The target was a DUF4286 domain-containing protein from Bacteroidales, modelled with the sequence: MHLINTSFHAAKPIADAIIGDVRTILMPLMTGSSLFTDIVMAEILVEVDPDCKSFTLQGKADDLNKAMEWFQHEGQEFFNGLHRRYGQNVVYFTTPMRII

The starting binder was a 120-residue nanobody, numbered here sequentially along the chain: QVQLVETGGGLVQAGGSLRLSCAASGNVFSIILMGWFRQAPGKQRELVAAIDGFLLTQYADSVKGRFTISRDNTKGSVYLQMNSLKPEDTAVYYCAAMSPPASLRRWDYWGRGTQVTVSS

This is the structural model for those sequences.
Amino acid sequence: MHLINTSFHAAKPIADAIIGDVRTILMPLMTGSSLFTDIVMAEILVEVDPDCKSFTLQGKADDLNKAMEWFQHEGQEFFNGLHRRYGQNVVYFTTPMRII
Amino acid sequence: QVQLVETGGGLVQAGGSLRLSCAASGNVFSIILMGWFRQAPGKQRELVAAIDGFLLTQYADSVKGRFTISRDNTKGSVYLQMNSLKPEDTAVYYCAAMSPPASLRRWDYWGRGTQVTVSS
Repeated sequence: MHLINTSFHAAKPIADAIIGDVRTILMPLMTGSSLFTDIVMAEILVEVDPDCKSFTLQGKADDLNKAMEWFQHEGQEFFNGLHRRYGQNVVYFTTPMRII
Repeated sequence: QVQLVETGGGLVQAGGSLRLSCAASGNVFSIILMGWFRQAPGKQRELVAAIDGFLLTQYADSVKGRFTISRDNTKGSVYLQMNSLKPEDTAVYYCAAMSPPASLRRWDYWGRGTQVTVSS
């Protein structure tokens, strides 16, 4: 079983819009894929940069390769949209983890 | 403690192709994001492409559809395939890497750069 964590670090003025997009677009796409379970979004409460809001989206996946492929195709379209709209005002990356 | 070494730059005619390589060494397990930046004379350095540990990619609008970033997990190498090159792609290309804690604008490690020159 794997935990797939996507981290977002966004400039404060746009952070709530990105959270909304994740909730209304990305999370339903992940649910509809049937590759992910226990999908949760959470704010990171430790402030590293006072100009940013940081949050994560996590999902569990049995098949790491299929989850990776999904992010490279279906997920990639969502992230392309974020980059097009916000450019340098958001940084994101996905980290695969094994549940131990 | 990460070292990045670029190779593959050079002179190419417009419409041609080049493949840049970036080898990472040292404490490579701390890297969460790798990418390519470029800087043309008199311009600010700009992100060209980035790839994370899950192979999720990002591209500048000016290179989308022409450039492809990829990663060889067995070698820890990152590549930039540059097709349909234009004179405006002329720049020094830098490999860069980010490690935790992530920041909106900070990349922790940088290569020395490799020159790409596209002649008309």

The site combined strand residues of the target, including H9 and V90 to T94, with helical residues from L64 to H83. In the nanobody's CDR2, F54 occupied a largely hydrophobic pocket formed by target I4, L64, A67, M68, F71, T94 and P96, while D52 hydrogen-bonded to the backbone of target T94. I32 in CDR1, and A102 and L104 in CDR3, lay against the strands.

All structures and effects on binding were computational predictions, and none was measured. Each mutant was built on and compared with the template, the best design up to that point.

For L56F with Y59A, the predicted binding verdict was neutral, and neither mutation was kept. Phenylalanine retained the leucine's contacts with target Q76, F79 and Y92 and reached F71 and T94, but binder F54 lost part of its pocket, possibly offsetting the gain. Position 59 bonded to target H83 through its backbone, so that bond survived removal of the ring.

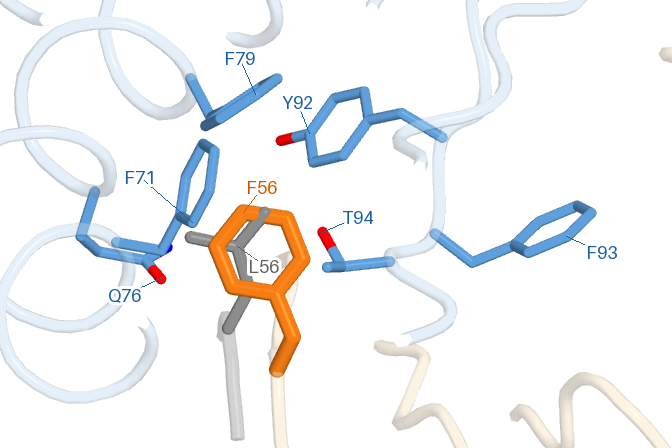
L56F beside target F71, Q76, F79 and Y92, with the old side chain gray, the new one orange and target residues blue. Throughout, dashed lines are the polar contacts of just the one model drawn; the discussion ignores those that don't recur across predictions.

The computed effect of F54Y with L104S on binding was detrimental. The mutant could not be placed reliably, so any explanation is inferred. Tyrosine would bring a hydroxyl into the hydrophobic pocket, and serine would give up much of the leucine's packing against target H9, A11, C52 and N89 to V91.

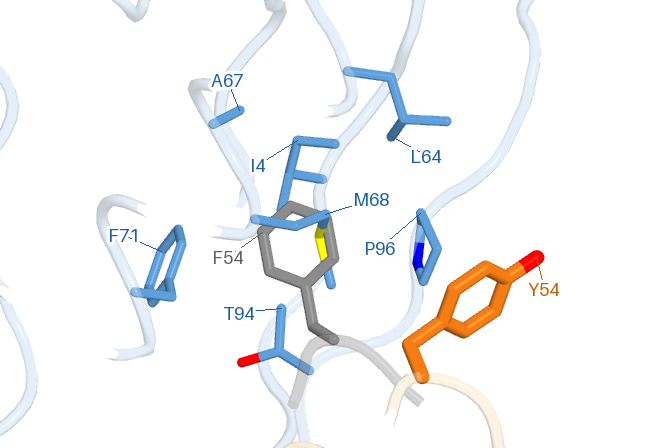
F54Y among target I4, L64, A67, M68, F71, T94 and P96.

Benchmarked against the template, the F54M and A102L mutant ranked about equally for predicted binding and was set aside. Methionine, flexible and nonpolar, kept the pocket contacts apart from target F71. Leucine at 102 met target H9 and F93 just as alanine had, its extra bulk finding no new partner.

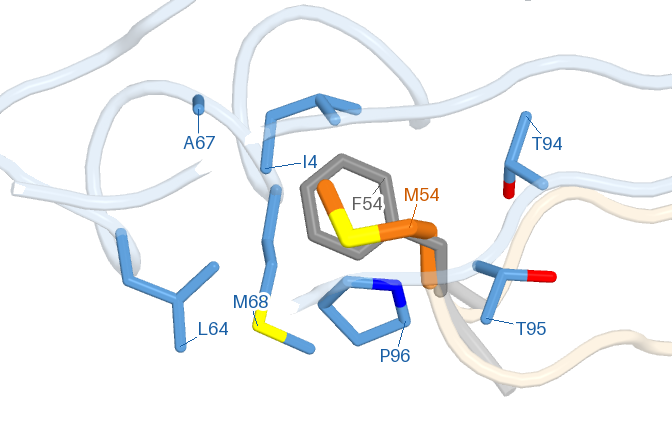
F54M among target I4, L64, A67, M68 and P96.

Per the model, D52S with F54W probably lowered affinity for the target, and no dependable pose emerged. Serine may have been too short to reproduce the aspartate's bond to target T94, or tryptophan too large for the pocket.

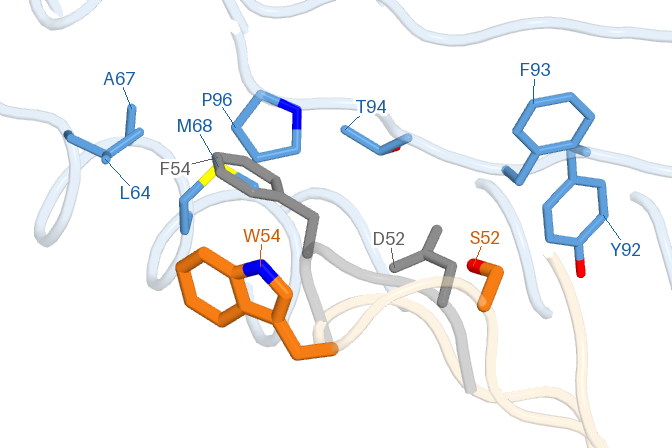
F54W and D52S with target L64, M68, F93, T94 and P96.

Relative to the template, L55Y with A102Q seemed to disfavor formation of the modelled complex. L55 had rested on target Q72, and A102 on target H9 and F93. The new contacts were uncertain, but a bulky ring at 55 or a polar amide against those aromatic residues could have been responsible.

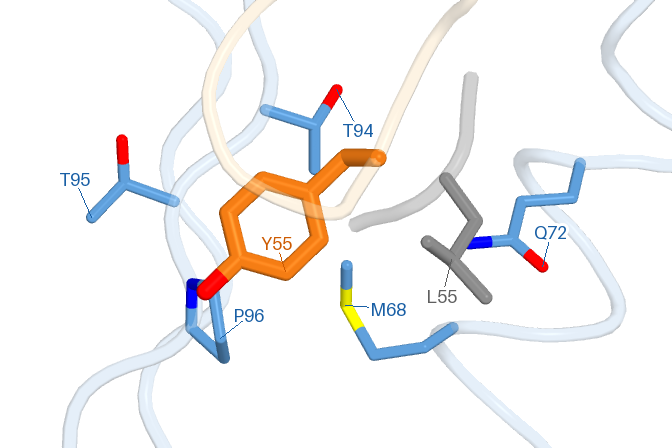
L55Y near target M68, Q72 and T94 to P96.

For D52S with L104H, the computed binding verdict was unfavorable. No reliable geometry was obtained. Beyond jeopardizing the bond to target T94, the pair put a flat, polar ring where leucine had packed around target A11 and V90.

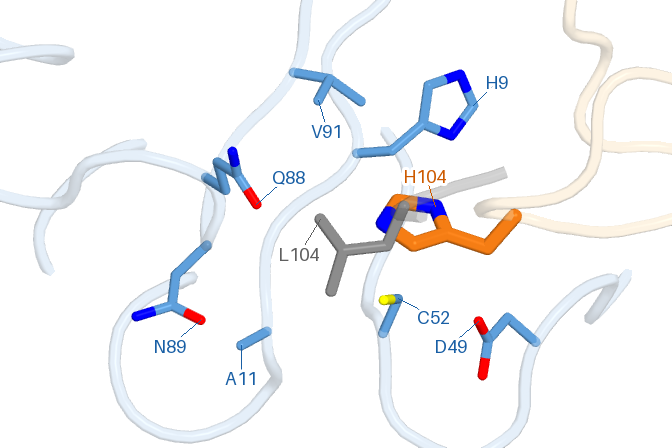
L104H near target H9, A11, C52, N89 and V91.

The predicted effect of D52S with G53V was detrimental, again without a well-defined complex. G53 had made no consistent contact, but glycine permits backbone conformations that valine resists. Every mutant carrying D52S had fared worse, which cast suspicion on it without isolating it.

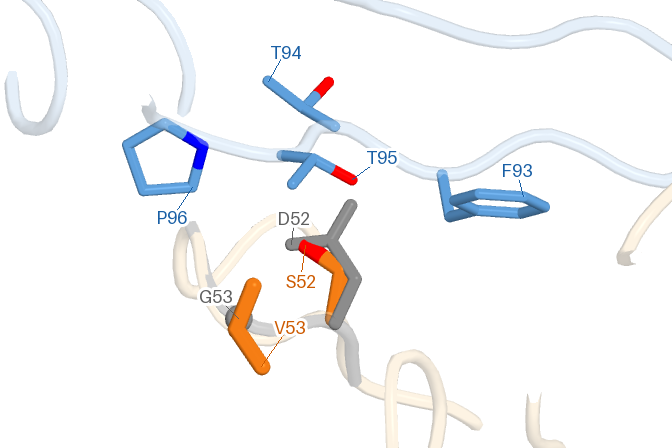
D52S and G53V overlaid on the template's pose, with target F93 to P96.

Benchmarked against the template, the D52R and A102P mutant ranked far higher for predicted binding and became the new template. Arginine lay against target Y92 and F93, and a bond between backbones replaced the aspartate's side-chain bond to target T94. Binder F54 also formed a backbone bond with that threonine, while withdrawing from target I4, L64 and A67. Proline stayed against target H9 and added a hydrogen bond to it through its backbone. Its ring may have stiffened CDR3 in a suitable shape, although this mutant could not apportion the gain.

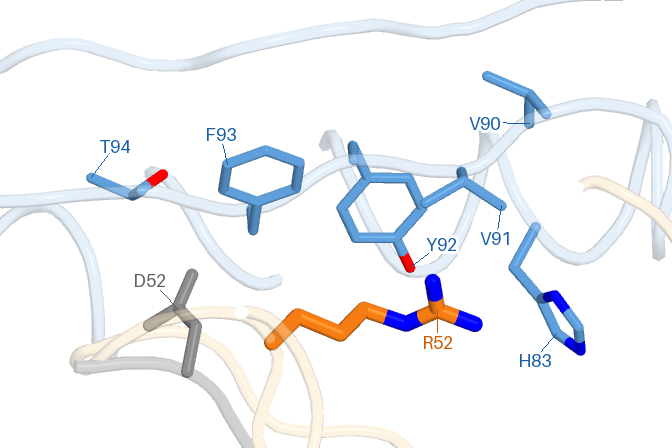
D52R beside target H83 and V90 to T94.

Per the model, R52H with L104Y probably lowered affinity sharply, leaving the binder's placement unresolved. Histidine lacks the long chain that had lain against target Y92 and F93. Tyrosine, like serine and histidine before it, may have matched the surface near target A11 less well than a compact aliphatic group.

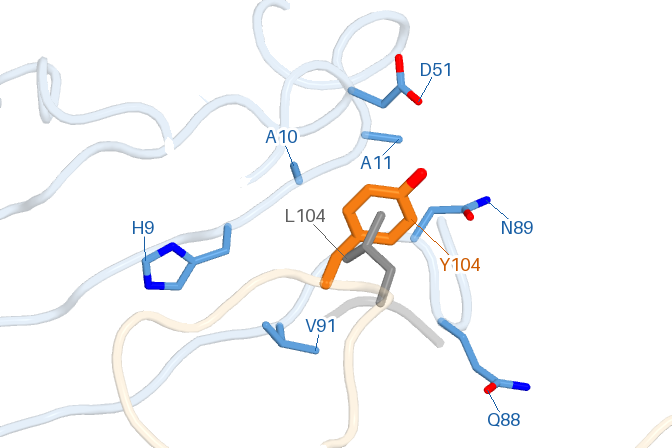
L104Y near target H9, A10, A11, N89 and V91.

Relative to the template, I32Y with L33W seemed to strongly disfavor the predicted complex. Both original residues had touched target F93, and L33 also met target V91. Adjacent large rings plausibly crowded this strand, though there was no trustworthy pose to confirm it.

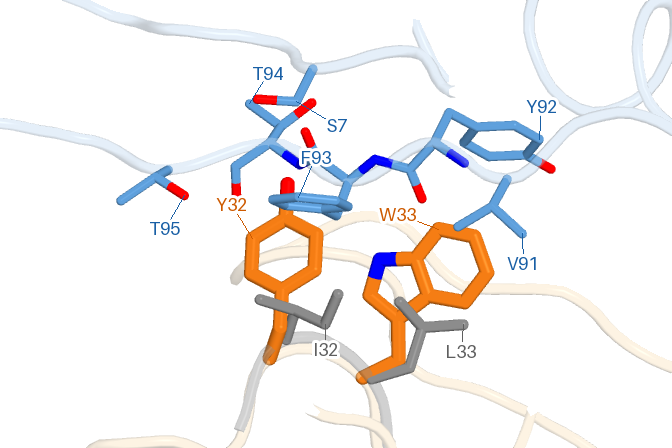
I32Y and L33W overlaid on the template's pose, with target S7 and V91 to T95.

For G53A with L56I, the predicted verdict was strongly unfavorable, and the interface was poorly defined. G53 had only grazed target F93 and T94, whereas L56 had packed against target F71, Q76, F79, Y92 and T94. Either a methyl group at 53 or branching nearer the backbone at 56 could have distorted CDR2.

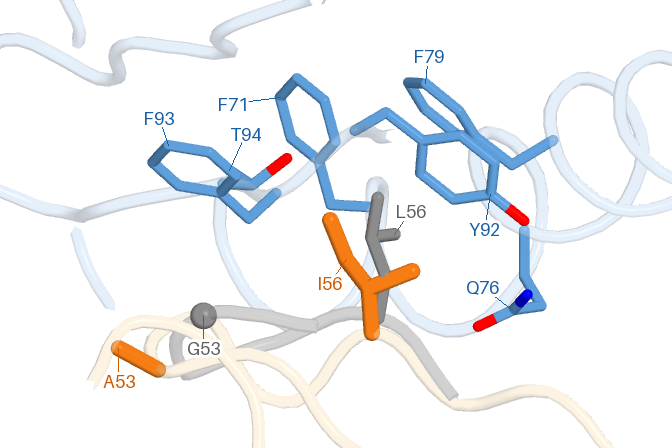
L56I and G53A overlaid on the template's pose, with target F71, Q76, F79 and Y92 to T94.

The computed effect of R52D with L56I was favorable, and both were carried forward. The restored aspartate regained its side-chain bond to target T94, and isoleucine kept only target F71 and F79 of the leucine's partners. Binder F54 gave up its backbone bond and returned to target I4, L64 and A67, so fuller occupation of the pocket may have outweighed the lost contacts. Arginine was evidently dispensable here. Since isoleucine was tolerated, the preceding loss probably arose from G53A or from pairing I56 with R52.

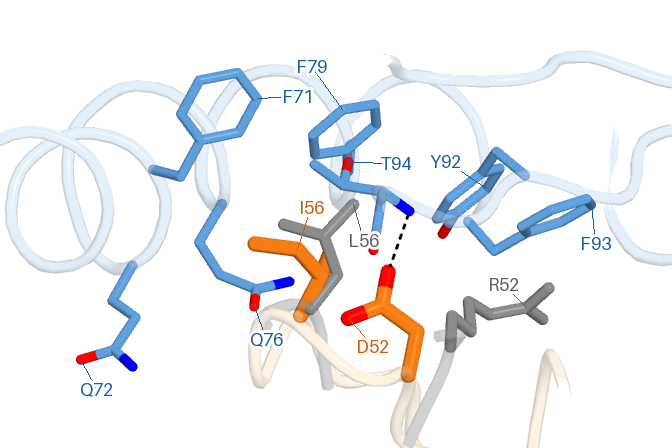
L56I and R52D with target F71, Q76, F79 and Y92 to T94.

Benchmarked against the template, the G53Y and S103N mutant ranked lower for predicted binding. Tyrosine gained packing against target P96, and asparagine, like serine, only brushed target H9 and V91. These contacts did not explain the decline, although it fitted a backbone preference for glycine at 53.

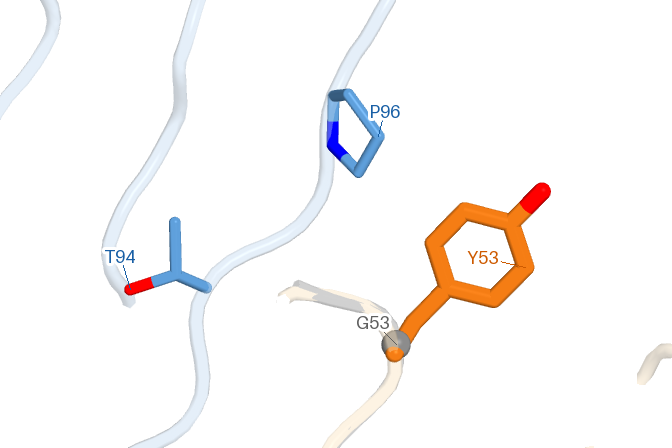
G53Y beside target T94 and P96.

Per the model, L33N with I56M probably reduced affinity greatly, and no credible arrangement was found. A short, polar asparagine may have covered target F93 less well than leucine, while methionine would replace a compact contact on target F71 and F79 with a more mobile one.

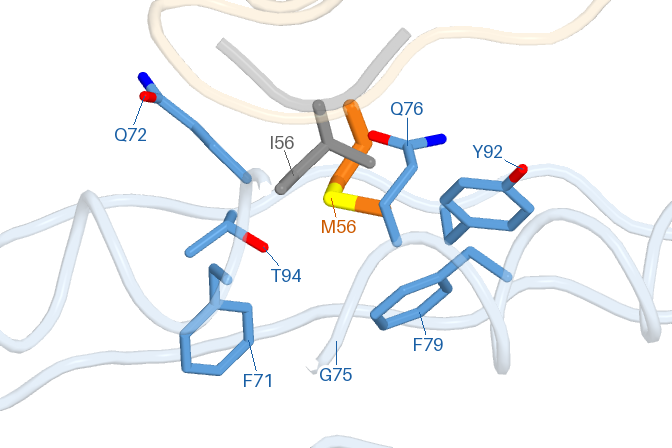
I56M near target F71, Q76, F79, Y92 and T94.

Relative to the template, I32V with L33R seemed to favor formation of the modelled complex, and this mutant became the template. The smaller valine preserved contact with target F93, and arginine extended the packing at 33 from target F93 to V91. No salt bridge appeared, suggesting that arginine contributed through its long aliphatic stem. Binder F54 now held both its full pocket and the backbone bond to target T94, and binder Q58 gained packing against target H83. The two mutations' contributions could not be separated.

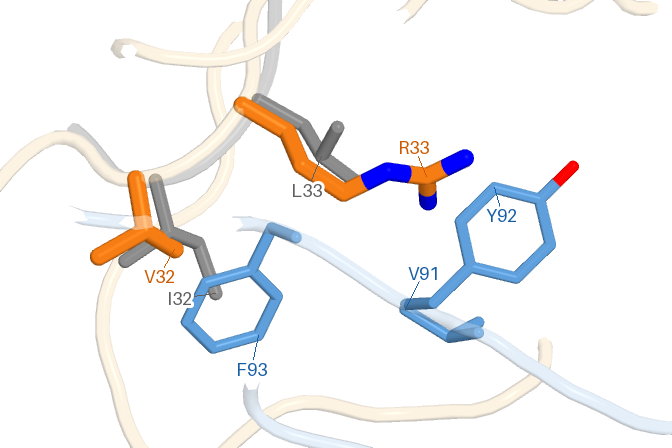
L33R and I32V against target V91, Y92 and F93.

For F54M with W107K, the computed verdict was strongly unfavorable. Methionine lost target L64 and A67, although its backbone gained a bond to target Q72. Neither residue at 107 consistently touched the target, so any cost there was presumably indirect, perhaps through weaker support for CDR3.

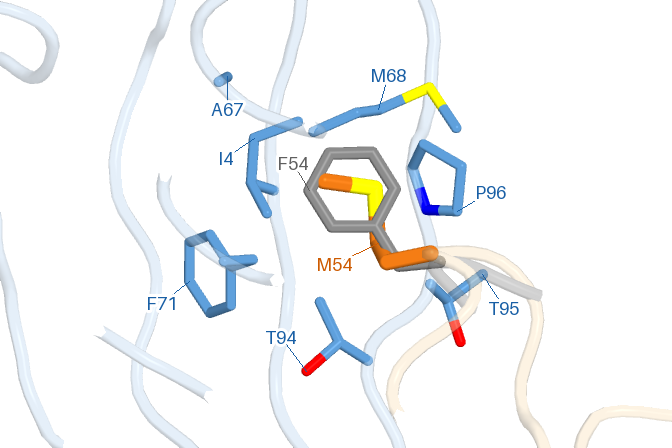
F54M among target I4, A67, M68, F71, T94 and P96.

The predicted effect of F54M with Y59T was detrimental. Methionine again missed target L64, while threonine, like tyrosine, scarcely reached target H83. Incomplete filling of the pocket was a plausible cause, but F54M was never tested alone and had earlier been neutral alongside A102L.

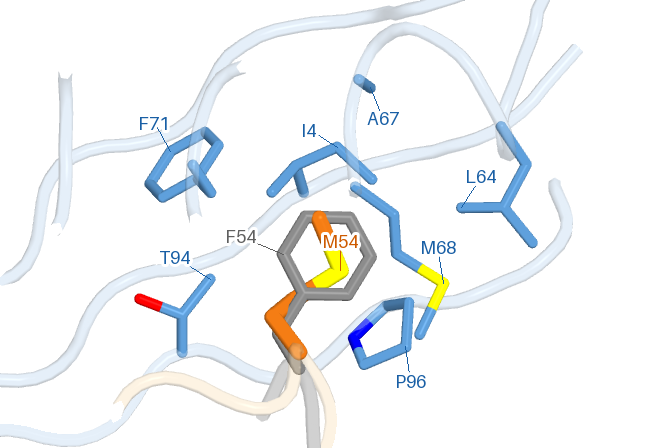
F54M among target I4, L64, A67, M68, F71, T94 and P96.

The best design overall carried I32V, L33R, L56I and A102P. It had a confidently modelled interface and ranked far above the starting nanobody for predicted binding.

Its sequence was: QVQLVETGGGLVQAGGSLRLSCAASGNVFSIVRMGWFRQAPGKQRELVAAIDGFLITQYADSVKGRFTISRDNTKGSVYLQMNSLKPEDTAVYYCAAMSPPPSLRRWDYWGRGTQVTVSS

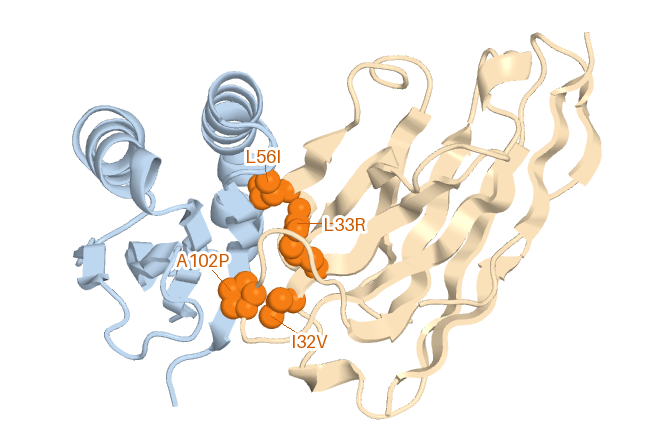
The final complex, with the target pale blue, the binder pale orange and side chains that differ from the start as orange spheres.

Because mutations were made in pairs, preferences at single positions remained inferences. The predictions favored a CDR2 with phenylalanine at 54 filling the hydrophobic pocket, a branched hydrophobic residue at 56 against target F71 and F79, and hydrogen bonds from D52, T57 and Q58 to target T94, Q76 and H83, respectively. Along the strands, they favored a small aliphatic residue at 32 on target F93, a long side chain at 33 reaching target V91, proline at 102 against target H9, and leucine at 104 near target A11. They disfavored designs that replaced G53 or L104, shortened 52 to serine, enlarged the ring at 54, or placed bulky aromatics at both 32 and 33.